The target is a tail assembly chaperone from Burkholderiaceae.

Target sequence: MPILSKATKGAILSAPHLKTETVDVPEWGDGVAVIVSEMSGLARDAYYAKHKADDKDVPISAVQADLLLVTVVDESGTQVLDESDIEALRAQGSAALDRVADAAMRINGMKPGAVEGAAKNSGAATSGASGSDSLPVSGSQ

Starting binder sequence: SEEFRVSNMTIREAIDLLVEMLMEVEGWSEERAREFLEAQDPIAIIAMLMENYPFLRELYRRR

In silico complex, binder last:
């Protein structure tokens, strides 16, 4: 029954199938953690529509805060942050903000592919153990 | 000046730093590096910054 079919699509697609990761944020208090989630395709489209390549004056913390709005969820998978939280998020120390944003980018596959020297330096750090499973293997011929 | 932190920058400032990295590490011309980086969306720029943080921290210190 795991194959998507006309008979099974109703049950399979009735709920989102989004990965999550828990990120400790001790800077925000003892035992504080957030859950970051994959974005749905719709949320991802909306996020990239907001953050186009031609806006160079945008603060990085604003881009990170907007990412958290669409990726931080509670244990039920419901987004917990909204526009009213942006200023508070951007007021946080960069170590915490960067850590959560990095996890959100990682789980959403938001990695650079174009700087070979940087990728080479990072390749040793991402060494084949986990990288081989998520597969940078090009499917194109 | 200021301590190097990713979240304290604009995308433009990040691009300026990444241009220096591409020139020093990969031997690209400034024009080539800037054309490439200016075509990237903000998330890609942030990801490059974070993946190269130790090296970029050193470059920032020299400025």
């Amino acid at each position: 029954m795991p194959i998507l079919s006309k008979a099974t699509k109703g049950a399979i697609l009735s709920a989102p199938h989004l990965k999550t990761e828990t990120v400790d944020v001790p800077e925000w208090g003892d035992g504080v953690a957030v859950i970051v989630s994959e974005m749905s395709g719709l949320a991802r489209d909306a996020y990239y529509a907001k953050h186009k390549a031609d806006d160079k004056d945008v603060p990085i913390s604003a881009v990170q805060a907007d990412l958290l709005l669409v990726t931080v969820v509670d244990e039920s998978g419901t987004q917990v942050l909204d526009e009213s939280d942006i200023e508070a998020l951007r007021a946080q120390g960069s170590a915490a903000l960067d850590r959560v944003a990095d996890a959100a980018m990682r789980i959403n596959g938001m990695k650079p592919g174009a700087v070979e020297g940087a990728a080479k330096n990072s390749g040793a750090a991402t060494s084949g153990a986990s990288g081989s499973d998520s597969l940078p293997v090009s499917g194109s011929q | 000046s200021e301590e190097f932190r990713v979240s304290n920058m604009t995308i433009r400032e990040a691009i300026d730093l990444l241009v220096e990295m591409l020139m020093e590490v990969e031997g690209w011309s400034e024009e080539r590096a800037r054309e490439f980086l200016e075509a990237q969306d903000p998330i890609a720029i942030i990801a490059m910054l974070m993946e190269n943080y130790p090296f970029l921290r050193e470059l920032y210190r020299r400025r």

All structures and effects on binding described here are computed predictions, not laboratory measurements.

Introduced into the starting binder, S7A+T10I+F36W is a large predicted setback for binding. Originally, the binder's loop residue Ser7 lies against target Ser61 and Ser94, Thr10 against target Asp57 and Val58, and Phe36, in helix 2, against target Val115. The variant cannot be placed reliably on the target, so its contacts offer no explanation. The starting binder remains the incumbent, the best design so far.

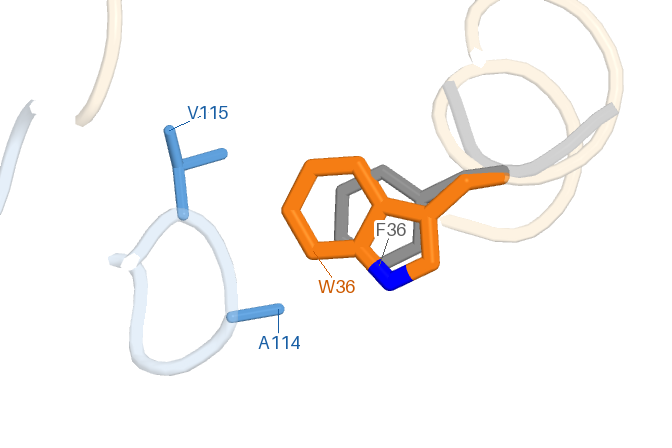
F36W near target Ala114 and Val115, with the variant laid onto the earlier pose, the old side chain gray, the new one orange and target residues blue. The close-ups each come from a single predicted structure, whose polar contacts are dashed; the text follows the consensus of the predictions, so the two can differ.

The F36W+D41P variant is expected to bind more strongly than the incumbent. Trp36 keeps no steady contact where phenylalanine touched target Val115, while Pro41 rests on target Tyr48 as the aspartate did. Elsewhere, binder Ile11 gains a backbone hydrogen bond with target Lys56. Proline restricts the backbone and may steady the turn into helix 3, though neither substitution is tested alone. Both are carried forward.

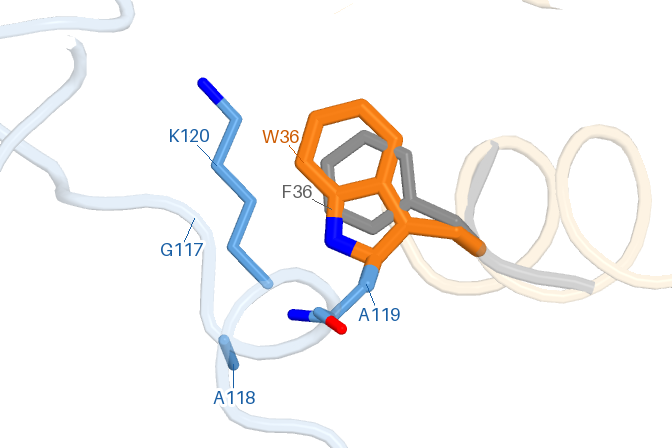
F36W near target Gly117, Ala118, Ala119 and Lys120, with the old binder laid onto the new pose.

With A14M+E38Q in place, predicted binding falls sharply. In the incumbent, Ala14 of helix 1 grazes target Ile60, and Glu38 of helix 2 lies against target Lys56 and hydrogen-bonds to it through the backbone. No dependable pose emerges for the variant. Methionine may crowd a small space, or the neutral glutamine may give up an attraction to the lysine, but both ideas are conjecture.

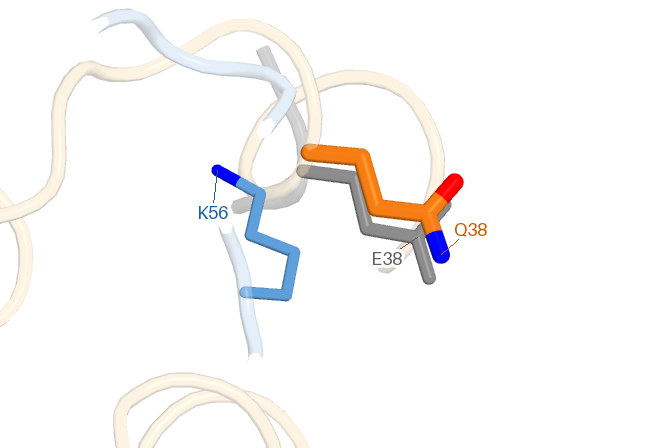
E38Q beside target Lys56.

Swap in A14W+M48Y and the design is predicted to bind much like the incumbent. Despite its bulk, Trp14 still only brushes target Ile60, which argues against simple crowding at this position. In helix 3, Tyr48 settles onto target Pro112, which methionine hardly reached. The binder shifts, gaining some contacts and losing others, including that of its Ile15 with target Lys56. The changes may cancel, and neither substitution is kept.

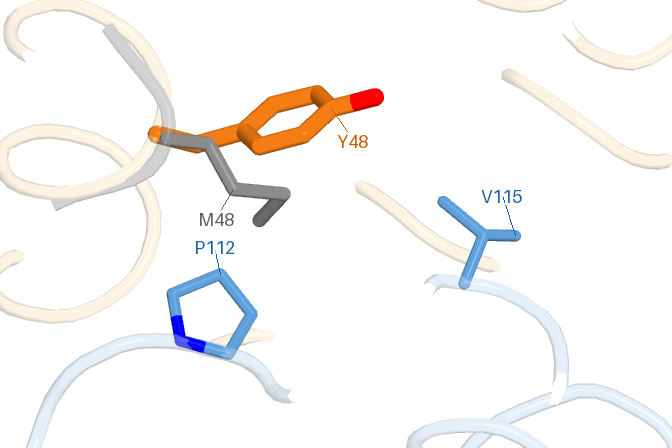
M48Y near target Pro112 and Val115.

With V6F+I46L+E51W, the modelled complex seems more loosely bound. Phe6 only skims target Ile60, where valine sat firmly. In helix 3, Leu46 keeps target Gln64 but exchanges Ile60 and Val63 for Met105. Trp51 reaches target Pro112 and removes a negative charge near target Asp102, at the price of a salt bridge to target Lys111. Losing that bridge or the nonpolar cover over Ile60 could explain the decline.

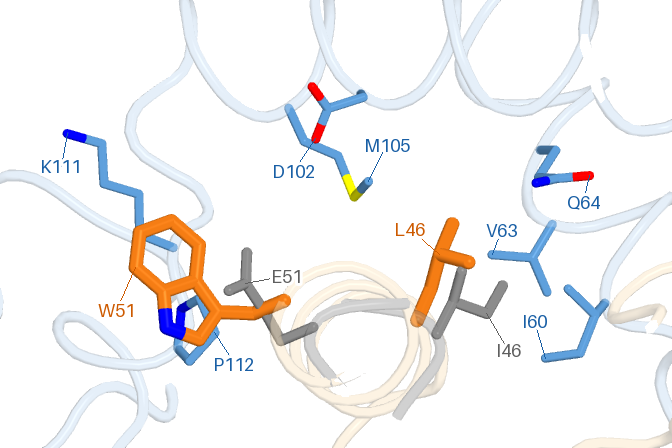
I46L+E51W among target Ile60, Val63, Gln64, Asp102, Met105, Lys111 and Pro112.

V6P+S7A+M48L appears beneficial to predicted binding. Pro6 touches target Ile60 more lightly than valine did, but Ala7 adds a backbone-to-backbone hydrogen bond with target Ser61 and leans on target Ser94. Leu48 makes fuller contact with target Pro112 than methionine did. A stiffer loop and a closer nonpolar fit may both contribute, and this design becomes the incumbent. With S7A and F36W now both accommodated, T10I is the likeliest suspect in the first design.

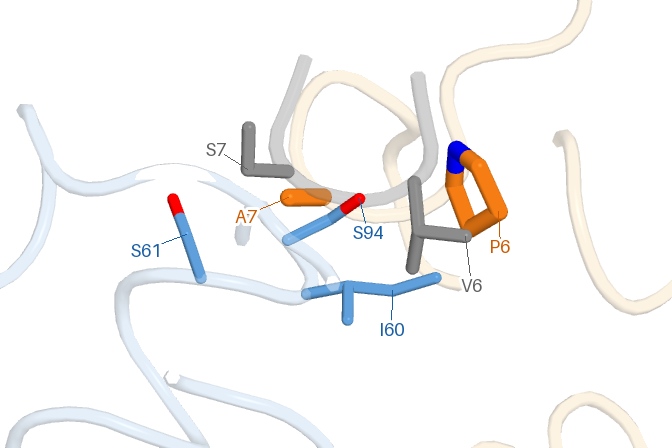
V6P+S7A near target Ile60, Ser61 and Ser94.

Introduced into this binder, A7G+I46E+E51D is a major setback for computed binding. Gly7 retains the backbone pairing with target Ser61 but lets go of Ser94, while Asp51 preserves the salt bridge to target Lys111. Glu46 hydrogen-bonds to target Gln64, yet loses Val63 and brings a negative charge close to target Asp98. Placing a carboxylate in a largely nonpolar patch, next to a like charge, is a plausible cost, although the more flexible glycine may also hurt.

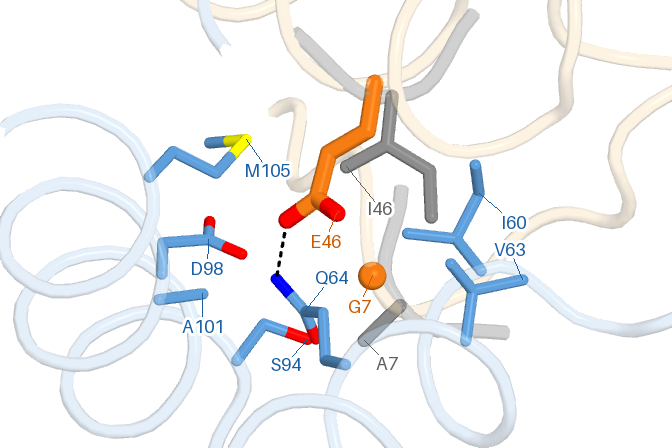
A7G+I46E among target Ile60, Val63, Gln64, Ser94, Asp98 and Met105.

The E35Y+P41Q+P42I variant is expected to bind on par with the incumbent. Position 35 in helix 2 makes no lasting target contact with either side chain. Gln41 loosens the contact with target Tyr48, and Ile42, at the start of helix 3, keeps target His51 but loses Lys52 and Val63. The binder moves so that its Arg5 meets target Ser94, Ala95 and Asp98, perhaps compensating. The incumbent stays.

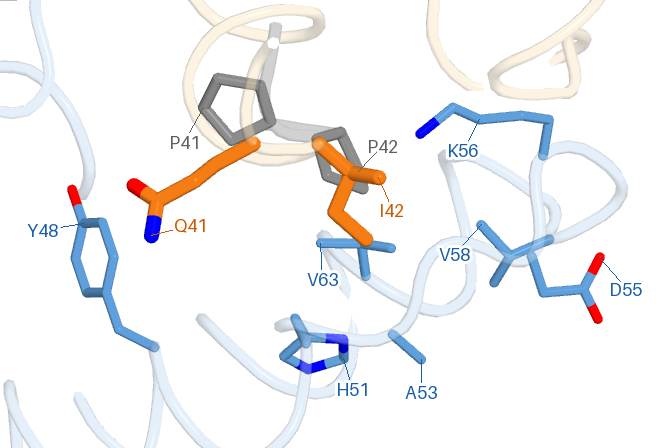
P41Q+P42I near target Tyr48, His51, Ala53, Lys56 and Val63.

With P41E+I43V in place, predicted binding stays about level. Glu41 holds on to target Tyr48 and adds a hydrogen bond to the backbone of target Ala53. The smaller Val43 in helix 3 retains target Tyr47 but trades Tyr48 and Met105 for Met110. In the shifted pose, binder Arg5 forms a salt bridge with target Asp98, while binder Ala7 leaves target Ser94. Gains and losses seem to balance, and the pair is not adopted.

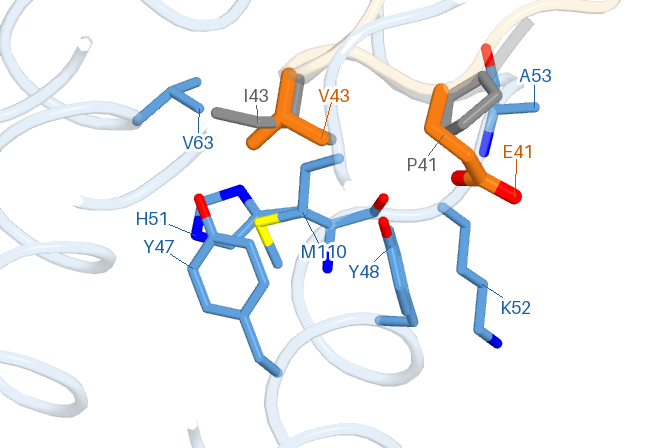
P41E+I43V near target Tyr47, Tyr48, Ala53 and Met110.

Swap in I11L+R12H+R32M and the design ends up a far weaker binder in the prediction. At the start of helix 1, the incumbent's Ile11 and Arg12 pair their backbone with the target loop at Lys56 and Val58, and Arg12 forms a salt bridge with target Asp57. Leu11 still touches this loop but loses its backbone bonds, and His12 offers hydrogen bonds without the salt bridge. Met32 in helix 2 gains target Ala119, Ser122 and Ala124 as the pose shifts, apparently too little to offset the disturbed loop.

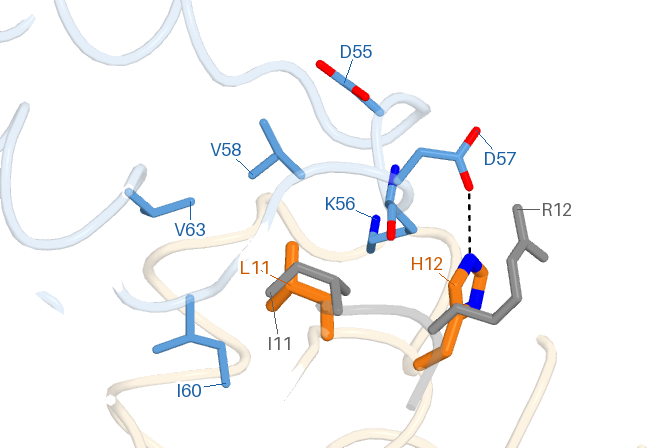
I11L+R12H against target Lys56, Asp57, Val58 and Ile60.

With A14G+A44E, the modelled complex seems more tightly bound. Gly14 gives up a faint touch on target Ile60, while Glu44 in helix 3 hydrogen-bonds to target Tyr48, where alanine had no stable contact. A carboxylate is a good partner for a tyrosine hydroxyl. The binder also repositions, bringing its Arg5 onto target Ser94 and Ala95 and its Pro6 onto target Ile60, so the gain cannot be assigned to the new bond alone. Both substitutions join the incumbent.

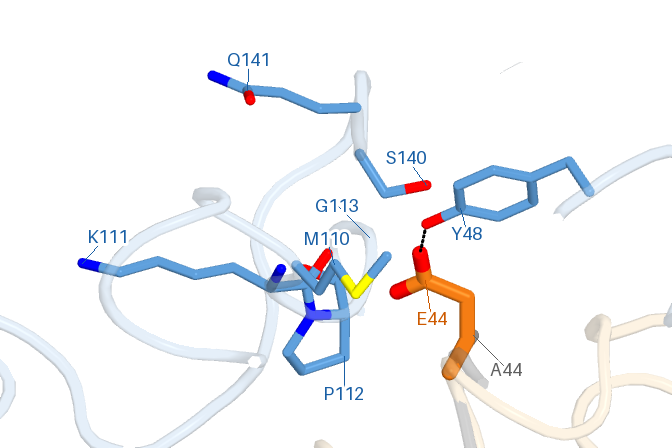
A44E near target Tyr48, Met110, Lys111 and Pro112, with the old binder laid onto the new pose.

P41K+L48R appears inconsequential for predicted binding. Lys41 still lies against target Tyr48, and Arg48 against target Pro112, probably because their long carbon stems can stand in for nonpolar side chains. Arg48 adds a hydrogen bond to the backbone of target Gly113, while binder Glu44 loses its bond to Tyr48. This looks like an even exchange, and the incumbent is unchanged.

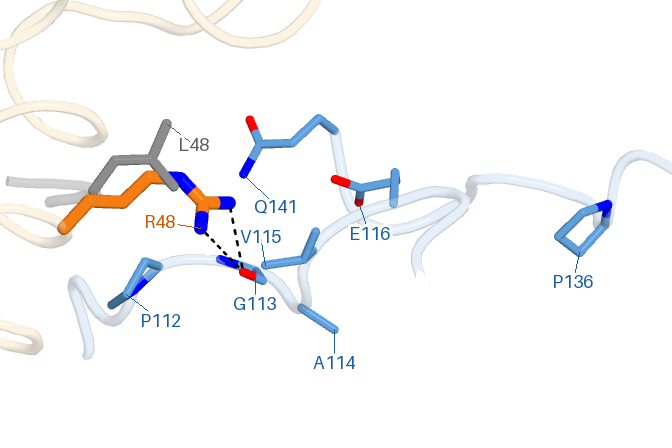
L48R near target Pro112, Gly113, Val115 and Glu116.

Introduced into the incumbent, R5T+Q40W is a predicted setback for binding. Thr5 hydrogen-bonds to target Ser94 but no longer reaches Ala95 as arginine did. Trp40, in the loop before helix 3, merely grazes target Ala53, Lys56 and Gly113, little advance on glutamine's light touch on Lys56. The pose shifts, parting binder Ala7 from target Leu97 and binder Met50 from target Met105. These nonpolar losses may outweigh the added bond.

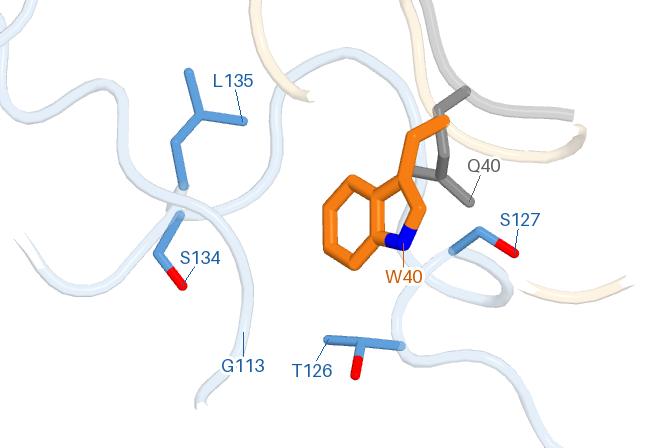
Q40W near target Gly113, Thr126, Ser127, Ser134 and Leu135.

The P6L+I15Y variant is expected to bind far more weakly than the incumbent. Leu6 keeps target Ile60 but loses proline's contact with Asp98, while Tyr15 in helix 1 rests on target Lys56 just as isoleucine did. Nearby, binder Arg5 comes away from target Ser94 and Ala95, and binder Ala7 from target Leu97. Proline may therefore hold its neighbours in position, though a cost from the larger tyrosine cannot be excluded.

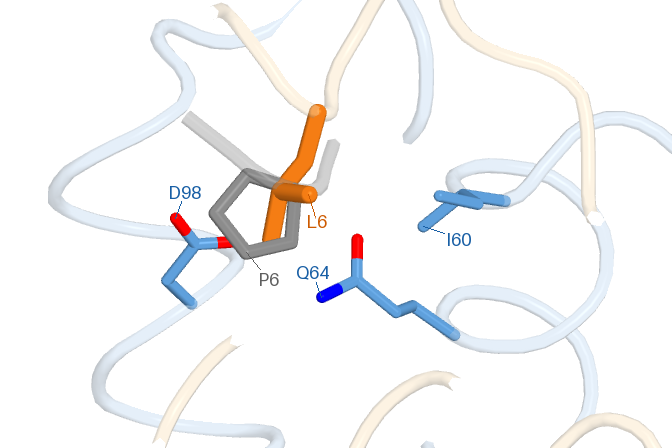
P6L near target Ile60, Gln64 and Asp98.

With P6R+W36L in place, computed binding falls. Arg6 finds no steady partner where proline touched target Ile60 and Asp98. Trp36 lies against target Val115 in the incumbent, and the smaller Leu36 scarcely reaches it. As the pose shifts, binder Arg5 gains a salt bridge to target Asp98, but binder Ala7 loses target Ser94 and Leu97. Once again, replacing Pro6 coincides with a rearranged loop.

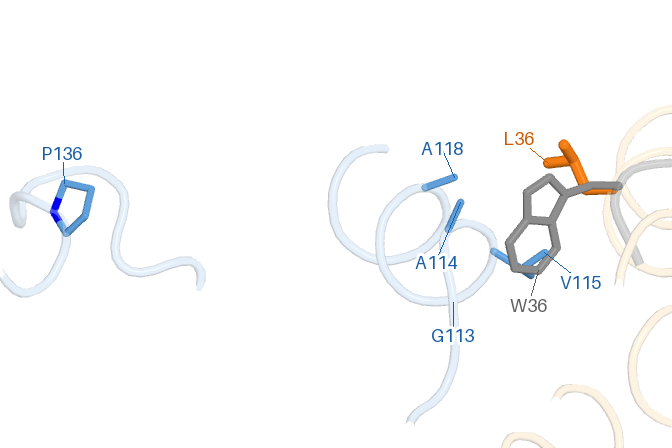
W36L near target Ala114, Val115 and Ala118.

Swap in I43W+N52Y and the result is a weaker predicted binder. Ile43 nestles among target Tyr47, Tyr48, Met105 and Met110, whereas Trp43 gives up Tyr47 and Met105 and picks up target His51. Tyr52 in helix 3 adds only a glancing contact with target Val115, where asparagine had no steady one. The indole may be too large for the site, since the binder shifts and its Pro41 and Glu44 both lose their interactions with target Tyr48.

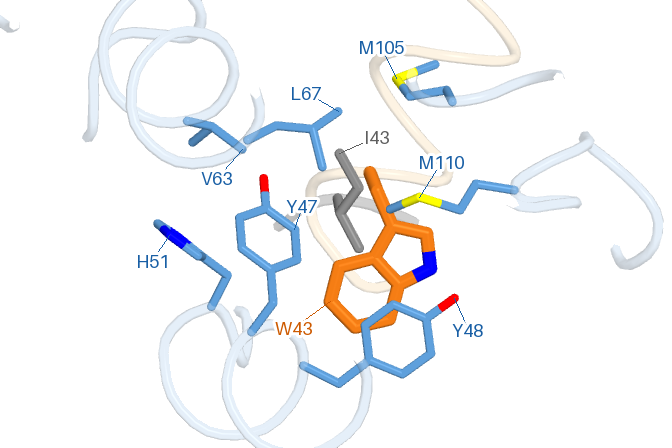
I43W among target Tyr47, Tyr48, His51, Met105 and Met110.

With V25S+E26F+Q40E, the modelled complex seems less tightly bound. Position 25 in helix 1 has no lasting target contact before or after. Phe26 lies on target Val115 and Pro136, replacing glutamate's faint contacts, and the backbone of Glu40 hydrogen-bonds to target Lys56. However, the pose changes, and binder Arg5, Pro6 and Ala7 lose target Ala95, Asp98 and Leu97, respectively. The new contacts seem not to repay what that loop surrenders.

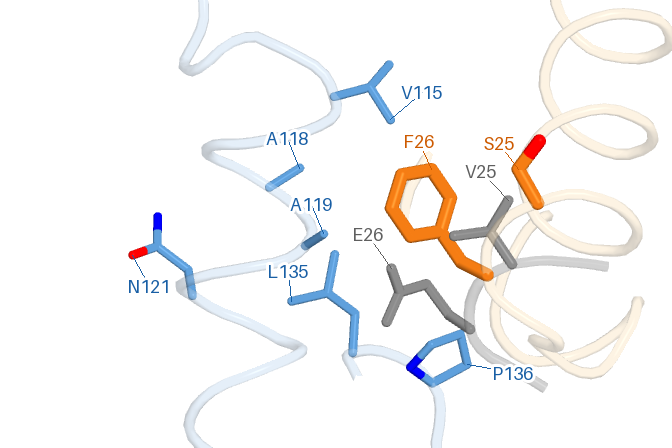
V25S+E26F near target Val115, Ala118, Ala119, Leu135 and Pro136.

A7Y+M9N+I11Y appears severely detrimental to predicted binding. In the incumbent, Ala7 fits against target Ser94 and Leu97, Met9 pairs its backbone with target Ile60, and Ile11 touches target Lys56, Val58 and Ile60. The variant has no trustworthy pose, so its contacts are unknown. Tyrosines may be too bulky where the two backbones approach so closely, but no single substitution can be blamed.

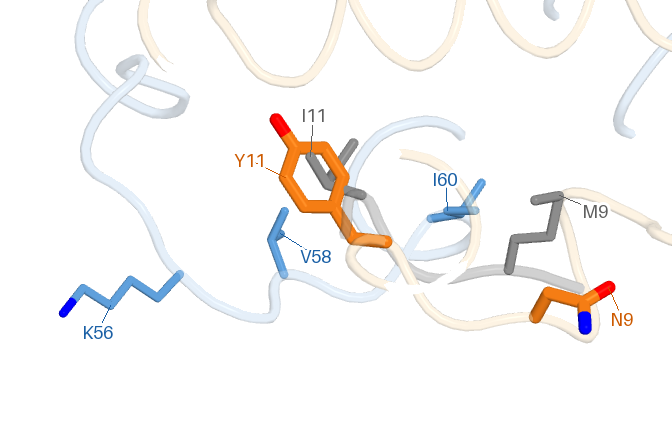
M9N+I11Y near target Lys56, Val58 and Ile60.

The best design overall is the last incumbent, V6P+S7A+A14G+F36W+D41P+A44E+M48L. It is predicted to bind far better than the starting binder, and its interface is modelled with confidence.

Final binder sequence: SEEFRPANMTIREGIDLLVEMLMEVEGWSEERAREWLEAQPPIEIIALLMENYPFLRELYRRR

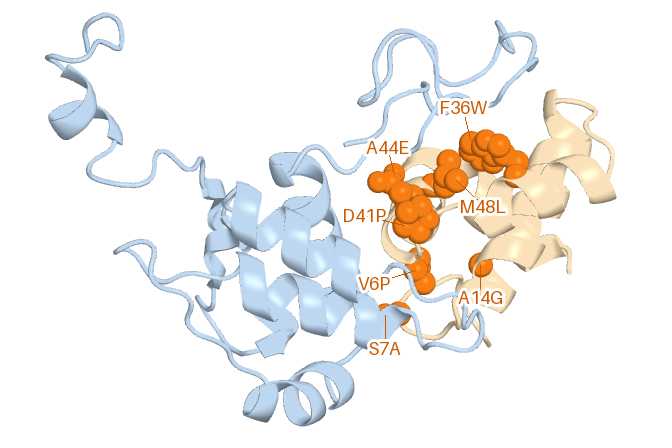
The whole final complex, with the target pale blue, the binder pale orange and side chains that differ from the start as orange spheres.

Against this target, the predictions favor a binder whose residues 9 to 12 pair their backbone with the target stretch from Lys56 to Ile60, with Ile11 supplying nonpolar contact and Arg12 a positive charge for target Asp57. Just before this segment, they favor a rigid Pro6 and a small Ala7, which lie with Arg5 along the target helix from Ser94 to Asp98.

On helix 3, they favor medium-sized, branched nonpolar residues: Ile43 against target Tyr47, Tyr48, Met105 and Met110, and Ile46 against target Ile60, Val63 and Met105. Around this core, Glu44 offers target Tyr48 a hydrogen bond and Trp36 covers target Val115. Binder positions 41 and 48 are more forgiving, accepting varied side chains near target Tyr48 and Pro112.

The predictions disfavor designs that put a negative charge at binder position 46, put large aromatics at 7, 11 or 43, replace Pro6, or give up the backbone pairing and the Arg12 salt bridge. Because the substitutions come in groups, each preference is an inference. Together they favor adding contacts at the rim only when the binder's first loop and the core of helix 3 stay seated.